Nanobody design review: binder substitutions against an archaeal Lrp/AsnC family transcriptional regulator

Target, an Lrp/AsnC family transcriptional regulator from Archaea (possibly one domain of it): MNESITAYVLIKTEVGKTDFVLKDILDIPKVSKGTMVTGDYDIVVEIVSDSVDDILSTVAQEIRQIRDVTETKTLIGTKLPSYSPRGNL

Starting binder, a nanobody (VHH), with both chains numbered sequentially as shown: QVQLVESGGGLVQAGASLRLSCAASGSIEDYPNPIMGWYRQAPGKQRELVAAISWKRPLTNYADSVKGRFTISRDRAKNMVYLQMNSLKPEDTAVYYCNFRYFESGEREESWGQGTQVTVSS

Every structure and binding outcome below was computed, not measured, and any of them could be wrong.

1. The first mutant carried S54T+R57K+N61S+F103H. In the starting binder, S54 sat only at the edge of the target's D27 and P29. R57 formed salt bridges with the target's D24 and D27 and hydrogen-bonded to the backbone of D24. N61 rested on P29 and K30, and F103 on L26 and S32. Outcome for the four together: binder likely far looser than the running best, which was still the starting design. The model found no dependable placement for the mutant, so its new contacts are unknown. One plausible contributor was F103H, which put a more polar ring against L26, but the four substitutions cannot be separated.

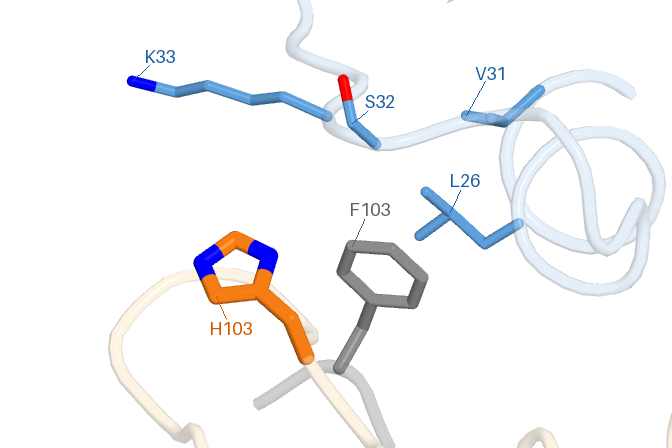
Binder substitution F103H, laid onto the earlier design's pose, with the old side chain in gray, the new one in orange and the target's L26, V31, S32 and K33 in blue. Dashes in these pictures mark polar contacts in a single prediction; only those that persist from model to model count as bonds in the text.

2. The next mutant combined I35V+R57F+F103W+G106D on the unchanged starting design. I35 lay against the target's P29, R57 held its salt bridges with D24 and D27, F103 covered L26 and S32, and G106 came only marginally near K33 and G34. According to the prediction, the I35V+R57F+F103W+G106D variant bound the target far worse than the running best. Again no trustworthy pose emerged to show what the new side chains did. Tryptophan is larger than phenylalanine and may not have fitted at 103, though any of the other three could have contributed.

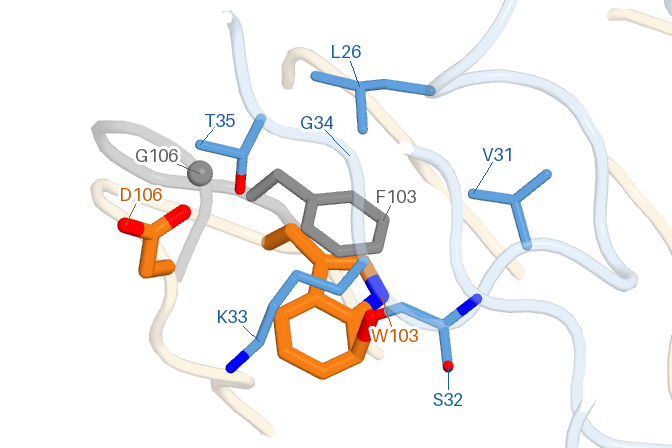
Binder substitutions F103W and G106D beside the target's L26, V31, S32, K33, G34 and T35.

3. This mutant paired K56R+R108Q, also on the starting design. K56 had no lasting contact with the target, and R108 only grazed the target's S32. With K56R+R108Q in place, the binder was predicted to outperform the running best, and both substitutions were carried forward. R56 now formed a salt bridge with D27, while Q108 rested on S32 and hydrogen-bonded to its backbone. The binder's S54 also gained a hydrogen bond to the backbone of D27. In exchange, R57 lost its salt bridges with D24 and D27, and L59 no longer touched D27. The new charge pairing at D27 probably helped, but the two substitutions arrived together and their shares are unknown.

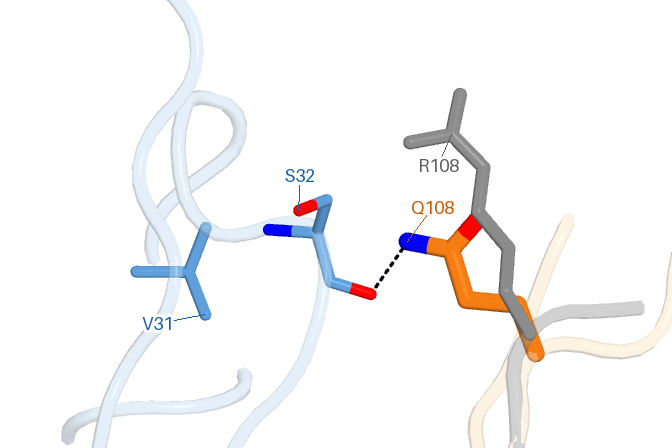
Binder substitution R108Q beside the target's V31 and S32.

4. On the updated running best came R57K+N61L+R101T+F103Y. R57 still hydrogen-bonded to the backbone of the target's D24 and lay against D27. N61 touched K30, R101 hydrogen-bonded to the backbone of P29, and F103 covered L26 and S32. Swapped into the running best, the R57K+N61L+R101T+F103Y change was predicted to impair binding to the target severely. The mutant could not be placed reliably. Threonine is shorter than arginine and uncharged, so R101T may have given up the reach to the target's backbone, but this set does not isolate it.

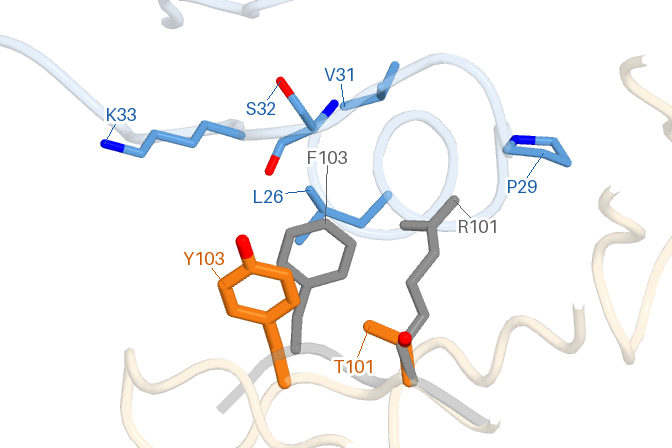
Binder substitutions F103Y and R101T, laid onto the earlier design's pose, beside the target's L26, P29, V31, S32 and K33.

5. The next mutant joined L59W+G106K. L59 nestled against the target's I28 and P29, and G106 was only just within reach of G34. Outcome for L59W+G106K: binder likely much looser than the running best, which therefore stayed as it was. No convincing bound arrangement was predicted. The bulk of tryptophan at 59 may have been too much for a site that had held leucine, although the added lysine at 106 could equally have been at fault.

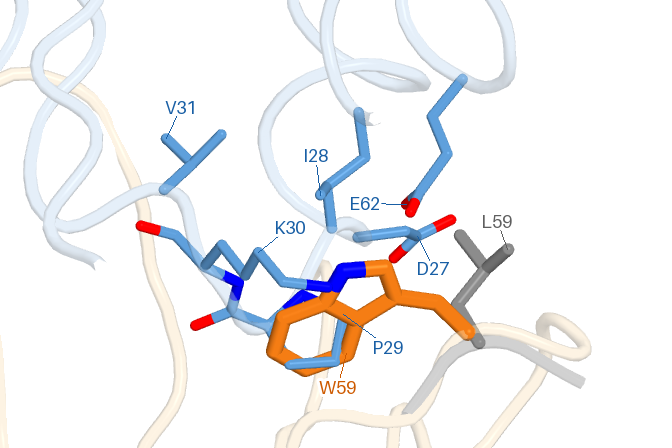
Binder substitution L59W, laid onto the earlier design's pose, beside the target's D27, I28, P29, K30, V31 and E62.

6. A single substitution followed, N33G. N33 hydrogen-bonded to the target's D27 and to the backbone of K23, and it also rested on L26. According to the prediction, the N33G variant bound the target better than the running best, and it was carried forward. G33 itself kept only marginal proximity to L26 and D27. Around it, the binder's I35 and R56 now lay against D27, and the hydrogen bond from R101 moved from the backbone of P29 to that of L26. The smaller residue may have let its neighbours settle closer to D27, which would have repaid the lost hydrogen bonds.

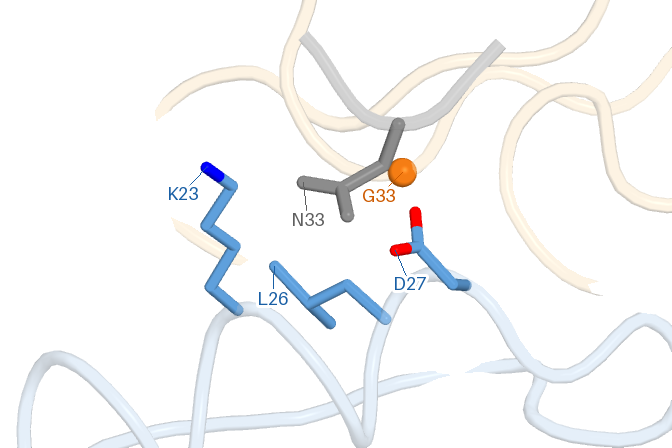
Binder substitution N33G beside the target's K23, L26 and D27.

7. P34I+L59I was then made on the design carrying K56R, R108Q and N33G. P34 sat at the margin of the target's D27, while L59 lay against I28, P29 and E62. With P34I+L59I in place, the binder was predicted to underperform the running best by a wide margin. The modelling gave no firm pose, so the contacts offer no explanation. Isoleucine is close to leucine in size and greasiness, but this pair alone could not show which substitution did the damage.

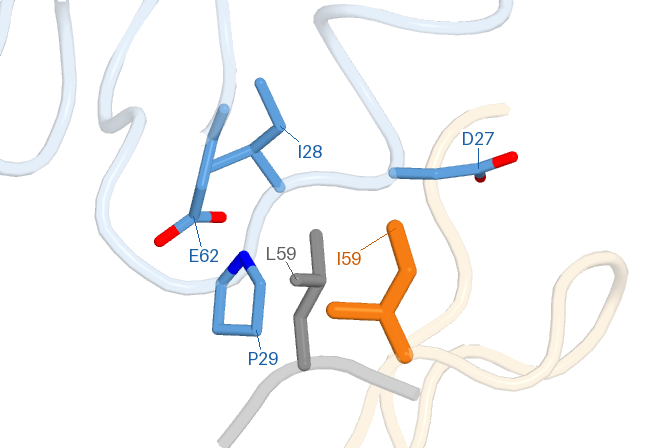
Binder substitution L59I beside the target's D27, I28, P29 and E62.

8. The next mutant carried L59I by itself, again replacing a leucine that touched the target's I28, P29 and E62. Swapped into the running best, the L59I change was predicted not to alter binding to the target appreciably, and it was not carried forward. I59 kept all three contacts, as expected for two greasy side chains of equal size. Set beside the previous mutant, this suggests that P34I, alone or in combination, caused that earlier loss.

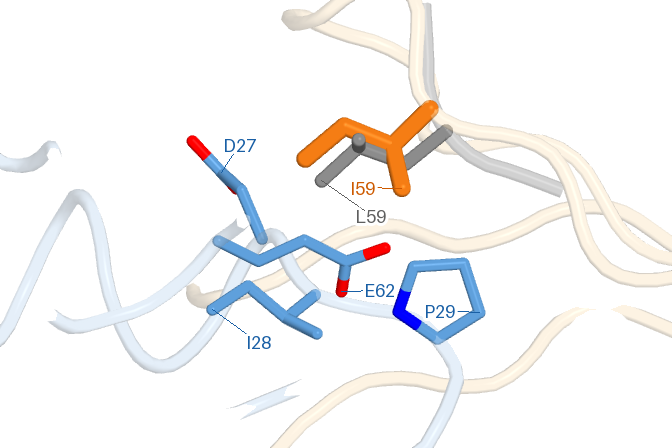
Binder substitution L59I, made alone, beside the target's D27, I28, P29 and E62.

9. Four substitutions followed in one loop: F103L+S105D+G106D+Q108R. F103 covered the target's L26, V31, S32 and K33, S105 had no lasting contact, G106 hovered near K33, G34 and T35, and Q108 rested on S32. Outcome for the set: binder likely looser than the running best. L103 kept only L26 and S32, D105 touched nothing steadily, and R108 lost its contact. D106 gained a hydrogen bond to T35, which evidently did not compensate. Losing the broad aromatic ring at 103 is a plausible cause, though not an isolated one.

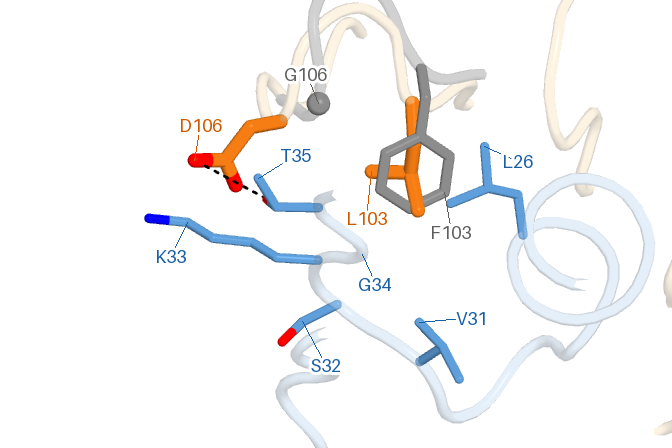
Binder substitutions F103L and G106D beside the target's L26, V31, S32, K33, G34 and T35.

10. R56K+L59K came next. R56 formed a salt bridge with the target's D27 and lay against it, despite sitting close to the like-charged K23. L59 rested on I28, P29 and E62. According to the prediction, the R56K+L59K variant bound the target far worse than the running best. The mutant had no well-defined pose. L59K placed a charge where a greasy side chain had met I28 and P29, a likely but unproven part of the cost.

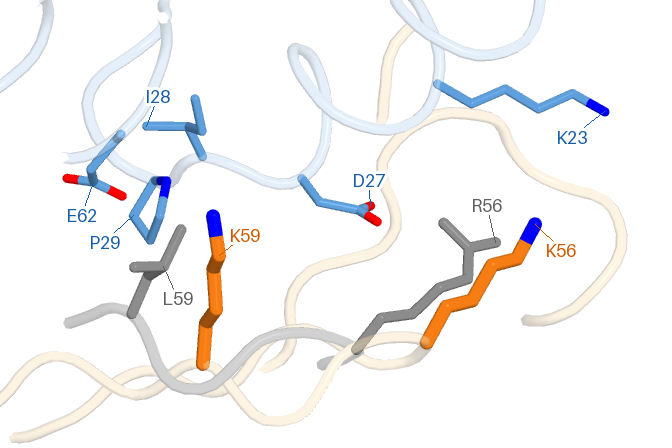
Binder substitutions L59K and R56K beside the target's K23, D27, I28, P29 and E62.

11. R56D+F103W changed the same arginine, paired with the target's D27, together with the phenylalanine covering L26, V31, S32 and K33. With R56D+F103W in place, the binder was predicted to underperform the running best heavily. No reliable complex was modelled. Aspartate at 56 would have set a negative charge near the target's own D27, where repulsion is expected, but the larger ring at 103 may also have contributed.

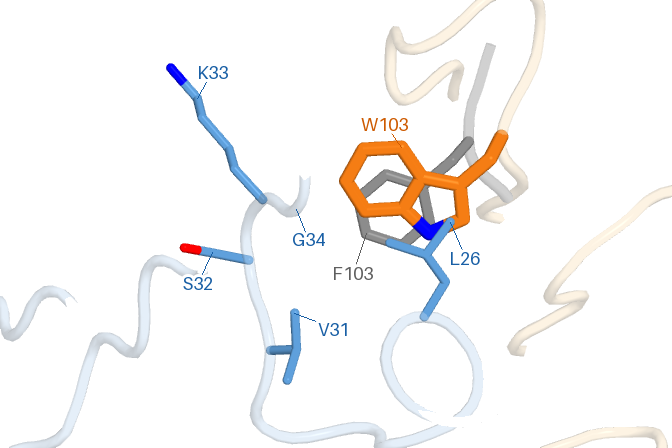
Binder substitution F103W beside the target's L26, V31, S32, K33 and G34.

12. P58G was made alone. P58 had no steady contact with the target. Swapped into the running best, the P58G change was predicted to impair binding to the target severely. G58 made no contact either. Nearby, S54 came to rest on D27 while R56 stopped doing so, a small exchange that hardly accounts for so large a drop. Glycine is much more flexible than proline, so a less well-held loop is a reasonable guess.

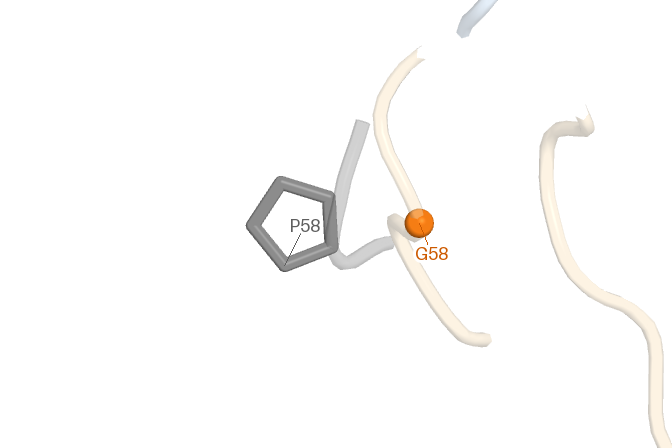
Binder substitution P58G, with no target residue close enough to be drawn.

13. The next mutant carried I35L+L59I+F103H+G106H. I35 touched the target's D27 and P29, L59 touched I28, P29 and E62, F103 covered L26, V31, S32 and K33, and G106 was marginal to K33, G34 and T35. Outcome for the set: binder likely far looser than the running best. L35 kept only P29, I59 lost E62, and H103 kept only L26. H106 gained a hydrogen bond to T35, while R101 lost its hydrogen bonds to the backbone of L26 and V31. The more polar ring at 103 may have weakened the greasy contact, but the set does not single it out.

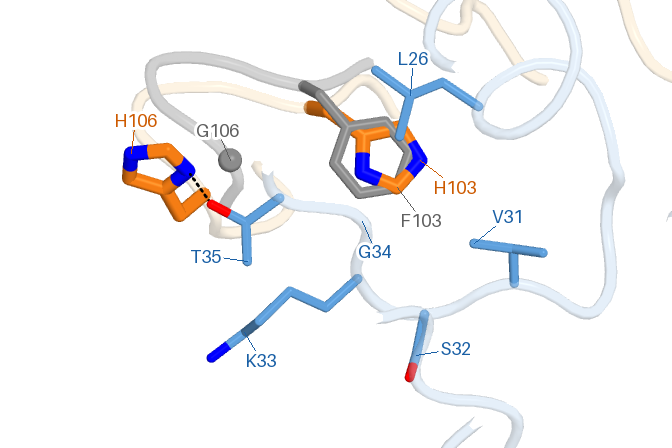
Binder substitutions F103H and G106H beside the target's L26, V31, S32, K33, G34 and T35.

14. E109R reversed a charge at a binder position with no lasting contact with the target. According to the prediction, the E109R variant bound the target no differently from the running best, and it was not carried forward. R109 found no steady partner either, which fits a side chain lying away from the interface.

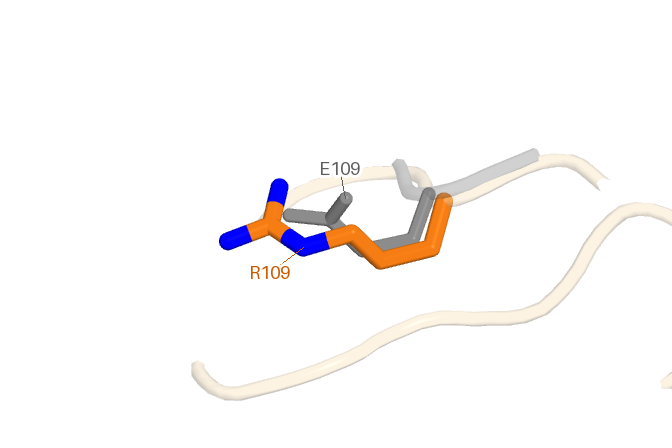
Binder substitution E109R, with no target residue close enough to be drawn.

15. R56K was then made by itself, replacing the arginine that both touched the target's D27 and formed a salt bridge with it. With R56K in place, the binder was predicted to underperform the running best. K56 still lay against D27 but no longer formed the salt bridge. Both side chains are positively charged, so charge alone was apparently not enough, and the lost pairing is the likely reason.

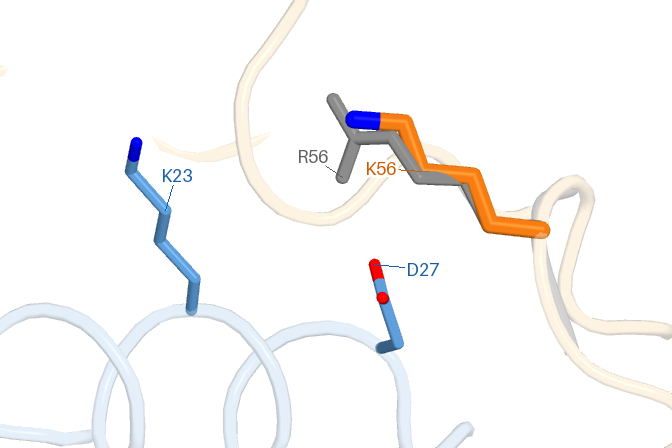
Binder substitution R56K beside the target's K23 and D27.

16. R56L+E107P removed the same arginine along with E107, which rested on the target's K33. Swapped into the running best, the R56L+E107P change was predicted to impair binding to the target severely. The model did not settle on a pose. Leucine cannot offer D27 a positive charge, a probable part of the loss, though E107P also removed a negative charge beside K33.

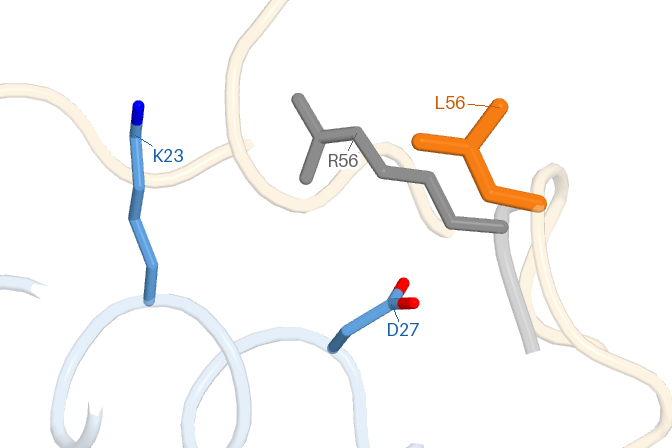
Binder substitution R56L beside the target's K23 and D27.

17. Next came P32I+R57L+L59I+E110N. P32 was marginal to the target's L26, and R57 hydrogen-bonded to the backbone of D24 and lay against D27. L59 touched I28, P29 and E62, and E110 had no steady contact. Outcome for the set: binder likely tighter than the running best, and all four substitutions were carried forward. I32 stayed marginal to L26, L57 kept D27 but lost the hydrogen bond, I59 kept P29 and E62, and N110 touched nothing steadily. F103 also lost V31, and Q108 lost S32. The listed contacts therefore shrank and do not explain the gain. L59I had been neutral alone, so the benefit probably lay in the other three or in the combination.

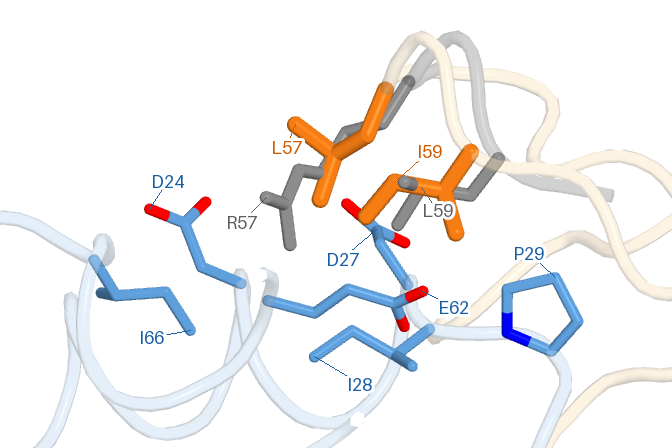
Binder substitutions L59I and R57L beside the target's D24, D27, I28, P29, E62 and I66.

18. W55M+S105D was made on that updated design. Neither W55 nor S105 had a steady contact with the target. According to the prediction, the W55M+S105D variant bound the target worse than the running best. M55 and D105 made no lasting contact either. Elsewhere R56 gained a salt bridge with D24, and N61 gained contact with P29. These additions do not explain the loss, and the pair leaves its source open.

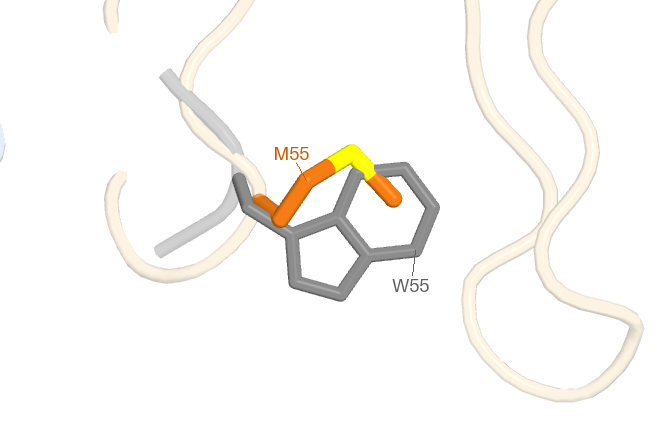
Binder substitution W55M, with no target residue close enough to be drawn.

The overall best was therefore the mutant from paragraph 17, carrying P32I, N33G, K56R, R57L, L59I, R108Q and E110N. It was predicted to bind far better than the starting design, with only moderate confidence in its modelled interface.

Final binder: QVQLVESGGGLVQAGASLRLSCAASGSIEDYIGPIMGWYRQAPGKQRELVAAISWRLPITNYADSVKGRFTISRDRAKNMVYLQMNSLKPEDTAVYYCNFRYFESGEQENSWGQGTQVTVSS

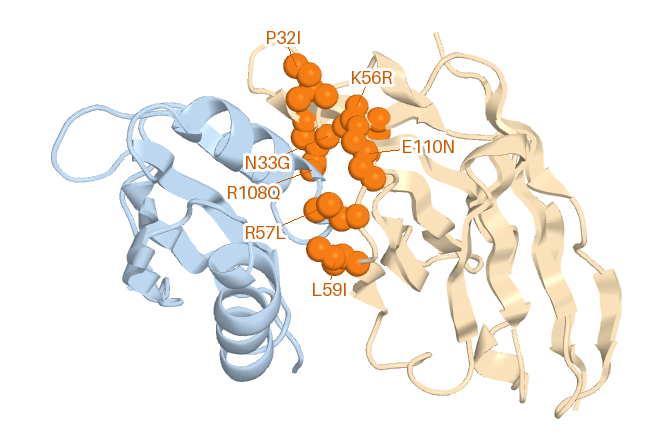
The whole final complex, with the target in pale blue, the binder in pale orange and the side chains that differ from the start as orange spheres.

What this target wants from a binder, as far as the predictions go, is a positive charge for its acidic D27, compact greasy side chains around P29, and an aromatic ring over L26, S32 and K33.

The clearest lesson is at binder position 56. Arginine was favored there: lysine alone was predicted to be worse, and aspartate and leucine appeared only in mutants that did much worse. At 59, leucine and isoleucine were interchangeable when tested alone, while tryptophan and lysine appeared only in failing pairs. A medium-sized, uncharged, greasy residue is the safer choice.

Position 103 favored phenylalanine. Histidine, tryptophan, tyrosine and leucine all came in losing sets, so none is condemned by itself, but nothing tried there matched the original. R101 is worth keeping for its hydrogen bonds to the target's backbone, and I35 for its contact with D27 and P29, though neither was tested alone.

Two lessons concern residues with little or no contact of their own. Glycine at 33 was favored over asparagine despite losing hydrogen bonds, and proline at 58 should stay. Proline at 34 probably should too, judging from the two mutants that shared L59I.

Position 57 remains open. Lysine and phenylalanine sat in losing sets on earlier designs, whereas leucine sat in a winning one, so a charge there does not appear essential once R56 serves D27. The separate effects of P32I, E110N and R108Q are also unresolved, while position 109 appeared tolerant.

The main things to avoid are a negative charge at 56, a charged or oversized side chain at 59, and trust in contact counting alone. New hydrogen bonds to T35 from position 106 did not rescue the mutants that had them, and one of the improvements came with fewer contacts.